How does a small helical protein grip a surface where acidic side chains sit right beside greasy ones? That is the problem posed by this site on a C-type lectin domain-containing protein from Unidentata, whose loops mix aspartate and glutamate with leucine, isoleucine and exposed backbone. Charged groups need water or a polar partner, while hydrocarbons are best buried.

The target sequence: MGTAAYIIVALSFFGHWSGSPSAAAEDSIEGPSSPCPTDWLFYEGSCYGYFSDRKCWKEAEEECQQQGSHLASILTKKECCRLRRYLSRFRPDGDVWIGLHNIAKTPGSTSWQWSDGLIADHTQWSTGQPNNHGKTGEWCVELWRTTGFRKWNDELCSRKNSYVCKYEAEMSAAENDCE

The starting design, a 94-residue minibinder: MSAAALLEKLVRLLEQFARILDSPDDEENDKKLDKLEKQIKQALVDFYQEAKENYENGKTSEKEFERRRKLYRKAARAVRRLMRRQMLRQRRRR

The binder meets the target mainly through its arginine-rich third helix, with help from the second. All structures and effects here are computed predictions, and real binding may differ. Each mutant is compared with the working design, the best one so far. Nearly all also change how the binder sits, so the explanations are inferences.

A75W leaves predicted binding unchanged. On the third helix, alanine grazes the target's Leu11, and the much larger tryptophan only grazes its Phe14. Binder Met87 and Leu88 pick up contacts, but the starting design stays.

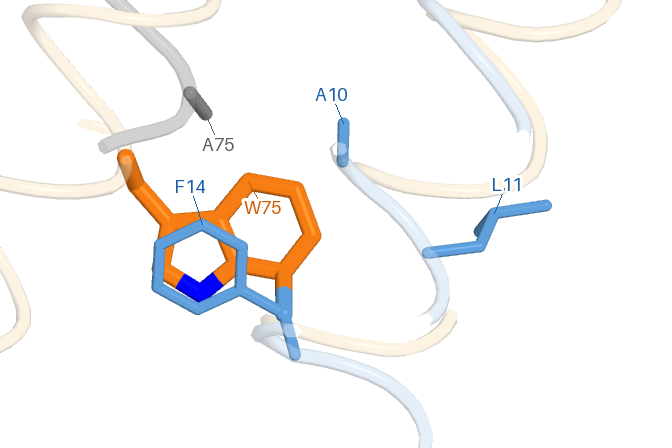
A75W near target Leu11 and Phe14, with the old side chain gray, the new one orange and target residues blue. In every panel, a dashed line is a polar contact in that particular model; the text follows the consensus of the predictions, so the two can differ.

R80L improves predicted binding. This third-helix arginine forms salt bridges with target Asp116 and Glu168; leucine gives up both but still rests against target Asp116 and Leu118. Nonpolar contact may be worth more here than charge pairs that are costly to pull out of water. R80L joins the working design.

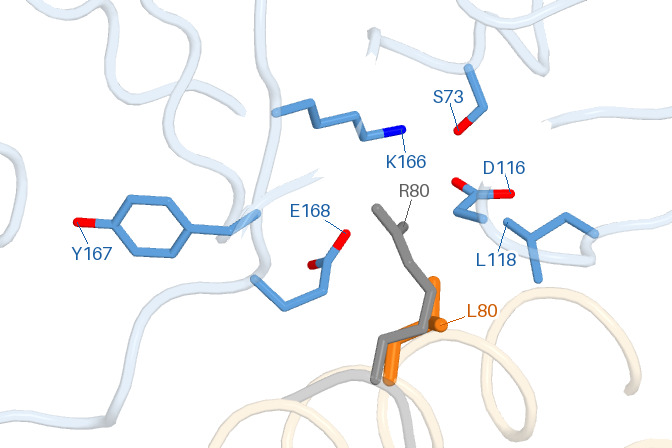
R80L with target Asp116, Leu118 and Glu168.

M87R is predicted to be harmless, but no help. Methionine, farther along the helix, lies against target Gly68, while arginine only skims that residue and target His70. Methionine stays.

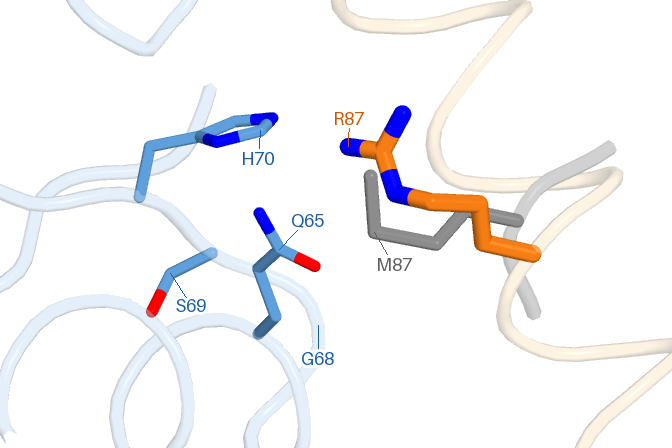
M87R with target Gly68 and His70.

The E8H/R84L mutant is far less likely to bind, by the model. Binder Arg84 hydrogen-bonds to the backbone of target Gly68 and leans on target Tyr167. Leucine touches Gly68, but its side chain cannot donate a hydrogen bond. On the first helix, histidine loses glutamate's contacts with target Thr3 and Ile7, so either substitution could be responsible.

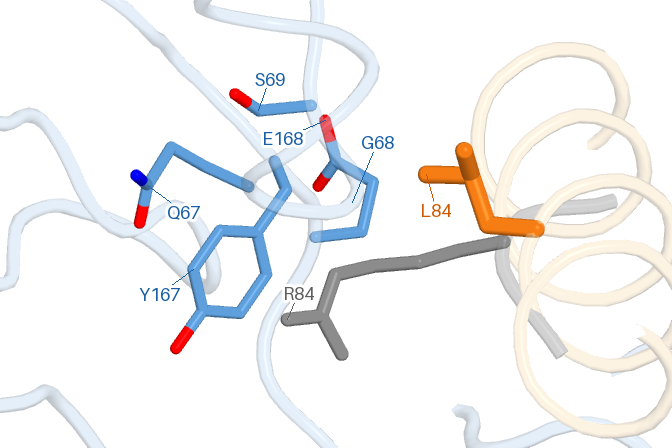
R84L with target Gly68 and Tyr167.

V45M/R91L is predicted to be helpful. Methionine on the second helix meets target Ile119, as valine does. Near the end of the third helix, leucine stays against target Gln66 while giving up arginine's hydrogen bond to its backbone. These contacts do not readily explain the gain. Both substitutions are carried forward.

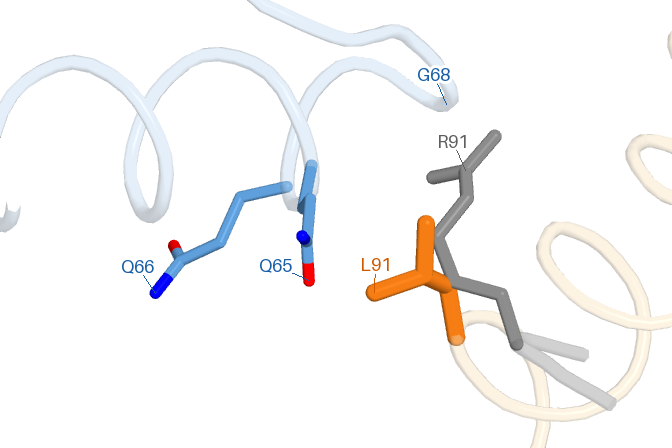
R91L with target Gln65, Gln66 and Gly68.

With M45A, predicted binding is unchanged. Alanine loses the contact with target Ile119 at no evident cost, hinting that R91L matters more in the preceding pair. The working design keeps Met45.

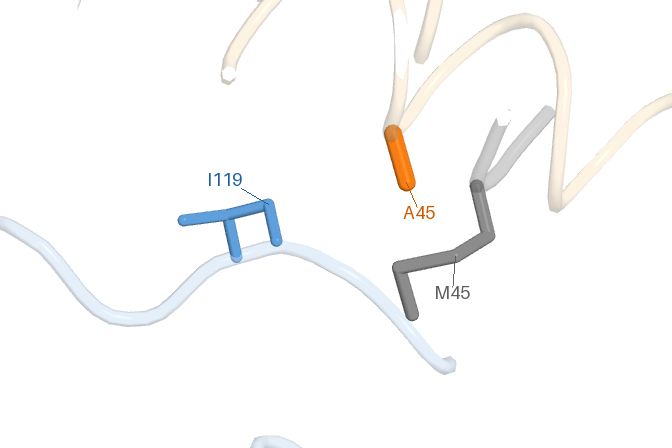
M45A with target Ile119.

V11I/D25N/A78V also makes little difference to predicted binding. Binder position 11, on the first helix, trades contact with target Val9 for a light touch on target Leu11, which the binder's new Val78 also meets. Its loop position 25 has no lasting partner either way. None is kept.

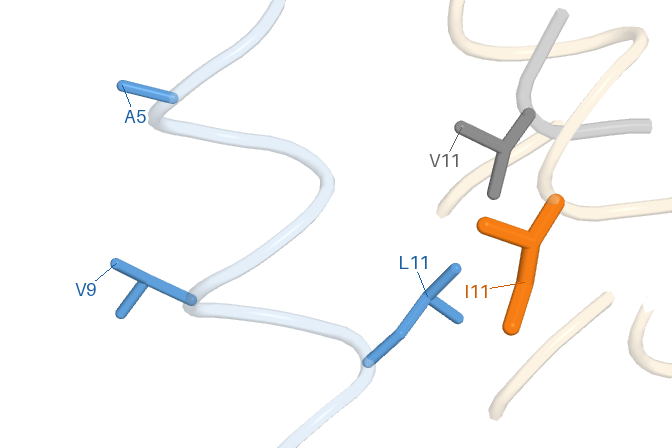
V11I with target Val9 and Leu11.

K74N is neutral in the model. The third-helix lysine has no consistent target contact, and asparagine merely brushes target Phe13 and His16, so lysine remains.

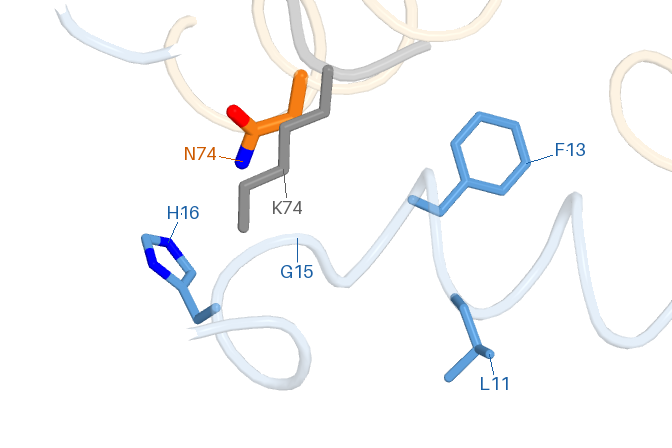
K74N with target Phe13 and His16.

R85E/L88E sharply reduces predicted binding. Binder Arg85 forms a salt bridge with target Glu170, and glutamate replaces that attraction with neighboring negative charges. Repulsion is a likely cause, although binder position 88 also loses its faint contact with target Gly68.

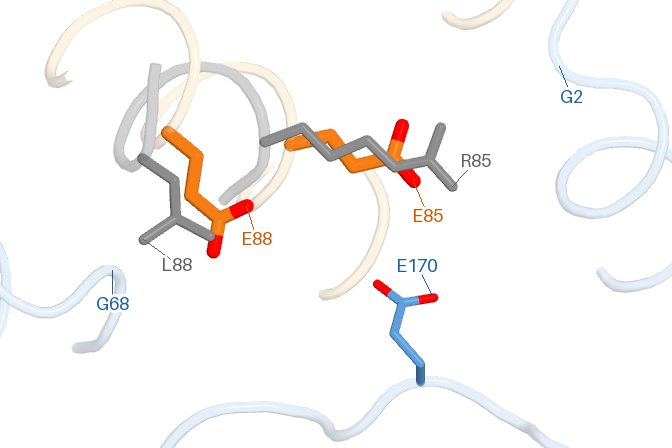
R85E/L88E with target Gly68 and Glu170.

R73H/L91F is predicted to be harmful. On the third helix, Arg73 lies across target Leu75 and Thr76, whereas the shorter histidine just reaches target Leu75 and Asp121. Phenylalanine preserves the contact with target Gln66. The looser fit at position 73 is the visible loss, but the pair cannot be separated.

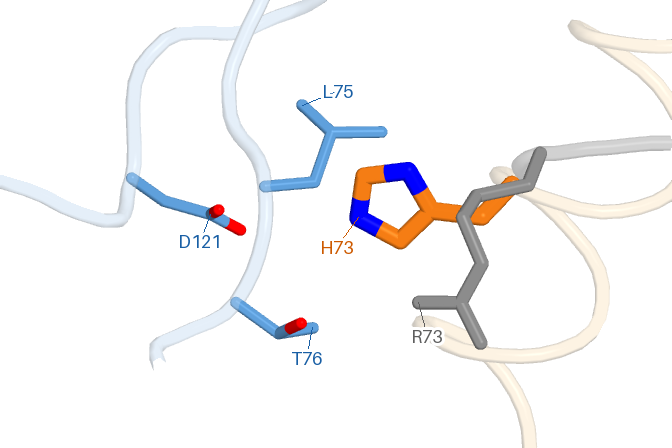
R73H with target Leu75, Thr76 and Asp121.

The V11I/A76G/R77K mutant is more likely to bind, by the model. Binder position 11 moves from target Val9 to Phe14, a good nonpolar partner for isoleucine. On the third helix, glycine, like alanine, scarcely meets target Leu118. Lysine retains arginine's hydrogen bond to the backbone of target Glu44 and its contact with target Glu168, though without the salt bridge. V11I has already appeared in a neutral mutant, so credit belongs to the combination, and all three enter the working design.

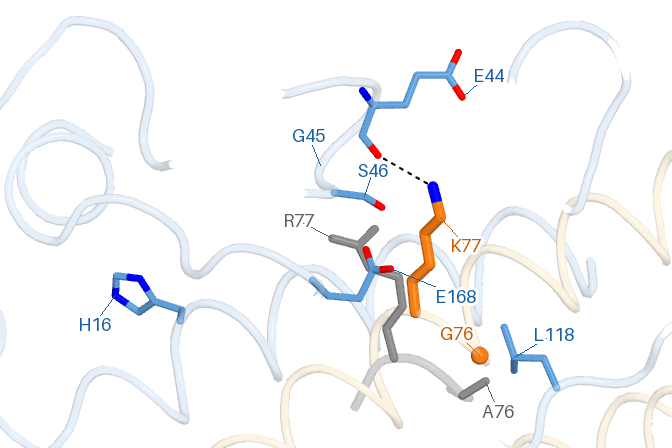
A76G/R77K with target Glu44, Leu118 and Glu168.

For I11A/R73K/L80F, predicted binding is greatly reduced. Alanine lets go of target Phe14. Lysine gains a backbone hydrogen bond to target Leu75 but loses the neighboring Thr76. Phenylalanine leaves target Leu118 and sits against the target's Asp116 and Glu168, probably poor company for an aromatic ring. Any of these could contribute.

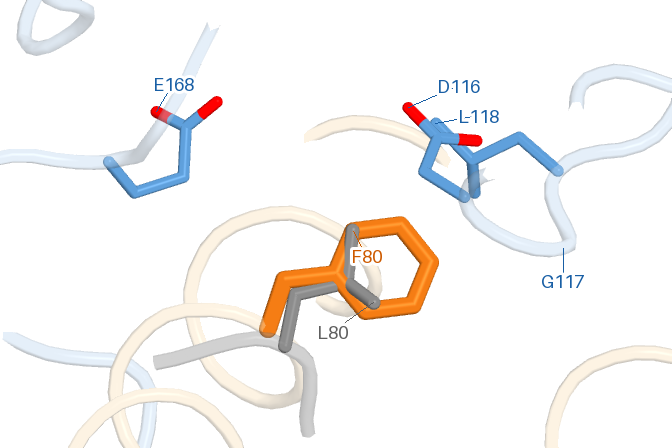
L80F with target Asp116, Leu118 and Glu168.

D22S/Y48K lowers predicted binding. Binder position 22 makes no stable contact in either form, which directs suspicion to the second helix. There Tyr48 covers target Ile119 and Asp121 and hydrogen-bonds to the latter. Lysine reaches both and forms a salt bridge, but a flexible chain may be a poor substitute for a rigid ring.

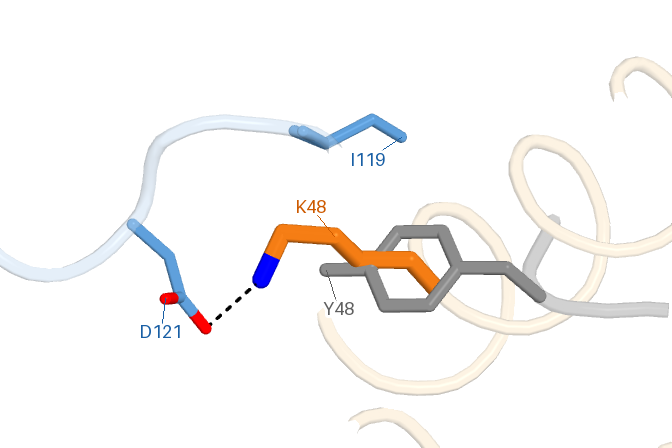
Y48K with target Ile119 and Asp121.

I11V/G76I is predicted to be very harmful. Valine meets target Ala10 instead of Phe14, and the new isoleucine presses on target Leu118. Despite new polar contacts elsewhere, binder Tyr48 loses its hydrogen bond to target Asp121, and binder Tyr72 loses both its packing and its backbone hydrogen bond with target Ile119. Bulk at position 76 may lever the tyrosines away.

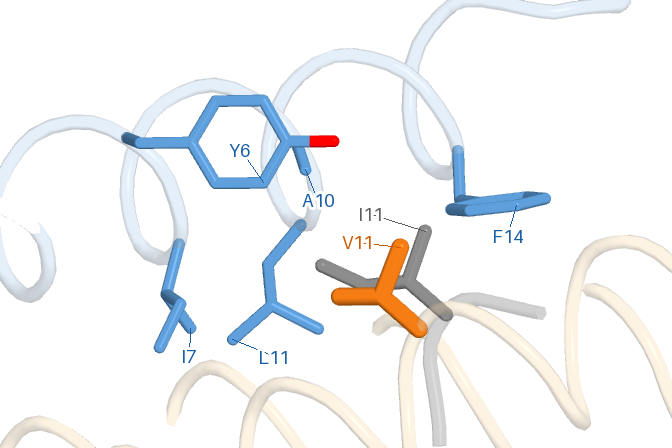
I11V with target Ala10, Leu11 and Phe14.

A75Y has no clear effect on predicted binding. Neither side chain holds a target contact, echoing the weak engagement of tryptophan here. Alanine is retained.

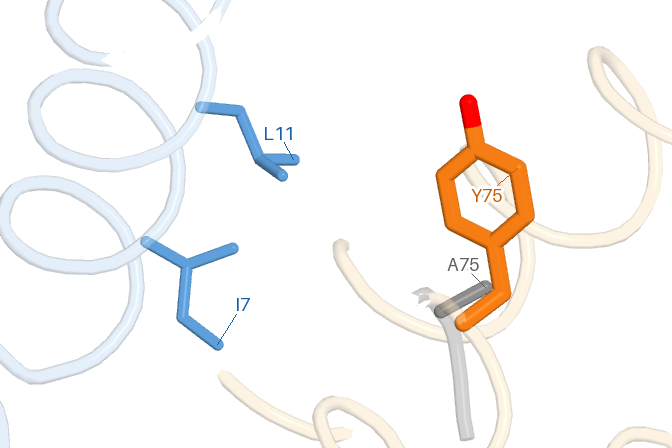
A75Y with target Ile7 and Leu11.

The E8Y/Y48L/A78T mutant is less likely to bind, by the model. Leucine still meets target Ile119 but loses the contact and hydrogen bond with target Asp121, and binder Tyr72 no longer packs against Ile119. New bonds from binder Arg69 and Arg73 to Asp121 apparently fail to compensate. Binder positions 8 and 78 make little or no contact, so the loss of Tyr48 is the likeliest cause.

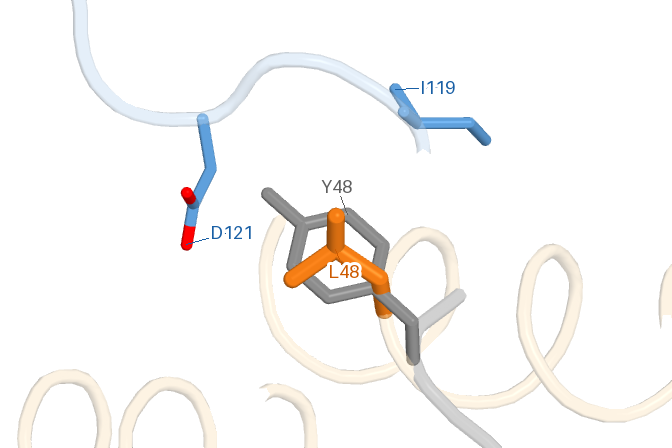
Y48L with target Ile119 and Asp121.

K74M/A75F leaves predicted binding about where it was. Methionine settles against target Phe14 and phenylalanine against target Leu11. The contacts do not explain why this added nonpolar packing brings no gain, and neither substitution is adopted.

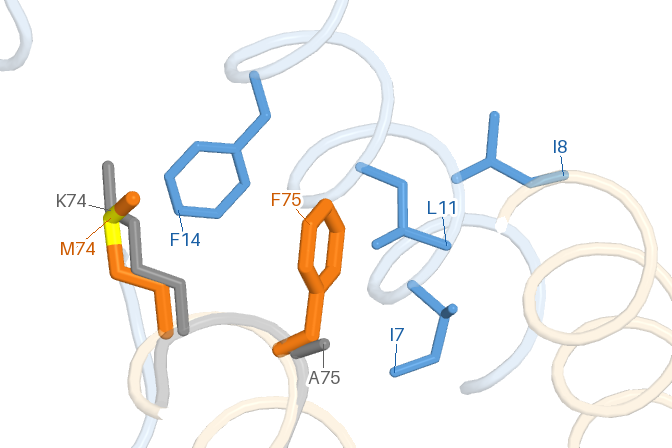
K74M/A75F with target Leu11 and Phe14.

The best design overall carries V11I/V45M/A76G/R77K/R80L/R91L. Its predicted binding is much improved over the start, and its interface is modelled with confidence.

Its sequence: MSAAALLEKLIRLLEQFARILDSPDDEENDKKLDKLEKQIKQALMDFYQEAKENYENGKTSEKEFERRRKLYRKAGKAVLRLMRRQMLRQLRRR

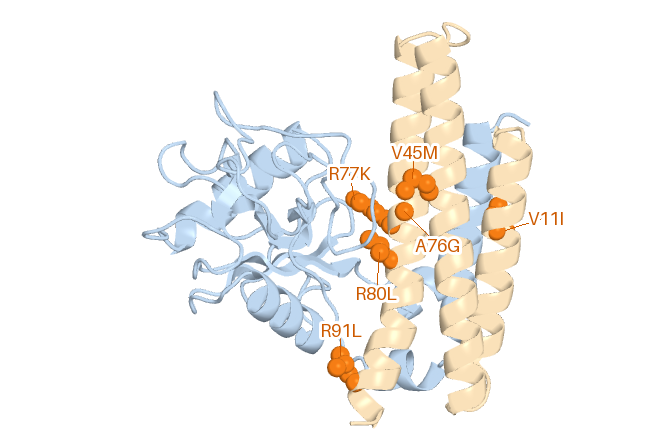
The final complex, with the target pale blue, the binder pale orange and side chains that differ from the start as orange spheres.

The predictions favor a binder that holds the target's Ile119 and Asp121 loop with tyrosines at 48 and 72, each offering a ring and a hydrogen bond, backed by a salt bridge from binder Arg69. Long, basic side chains suit much of the third helix: Arg73 against target Leu75 and Thr76, Arg85 paired with target Glu170, and Lys77, Arg81 and Arg84 bonding to target backbone. Charge is not favored everywhere, however. Leucine beats arginine at binder position 80, and the best combination also has leucine at 91, isoleucine at 11 and glycine at 76.

Larger nonpolar groups at binder positions 74 and 75 bring no predicted benefit. The warnings all come from combined substitutions, but they suggest avoiding an acid at 85, bulk at 76, a ring at 80, shorter side chains at 73 and 84, and the loss of tyrosine at 48.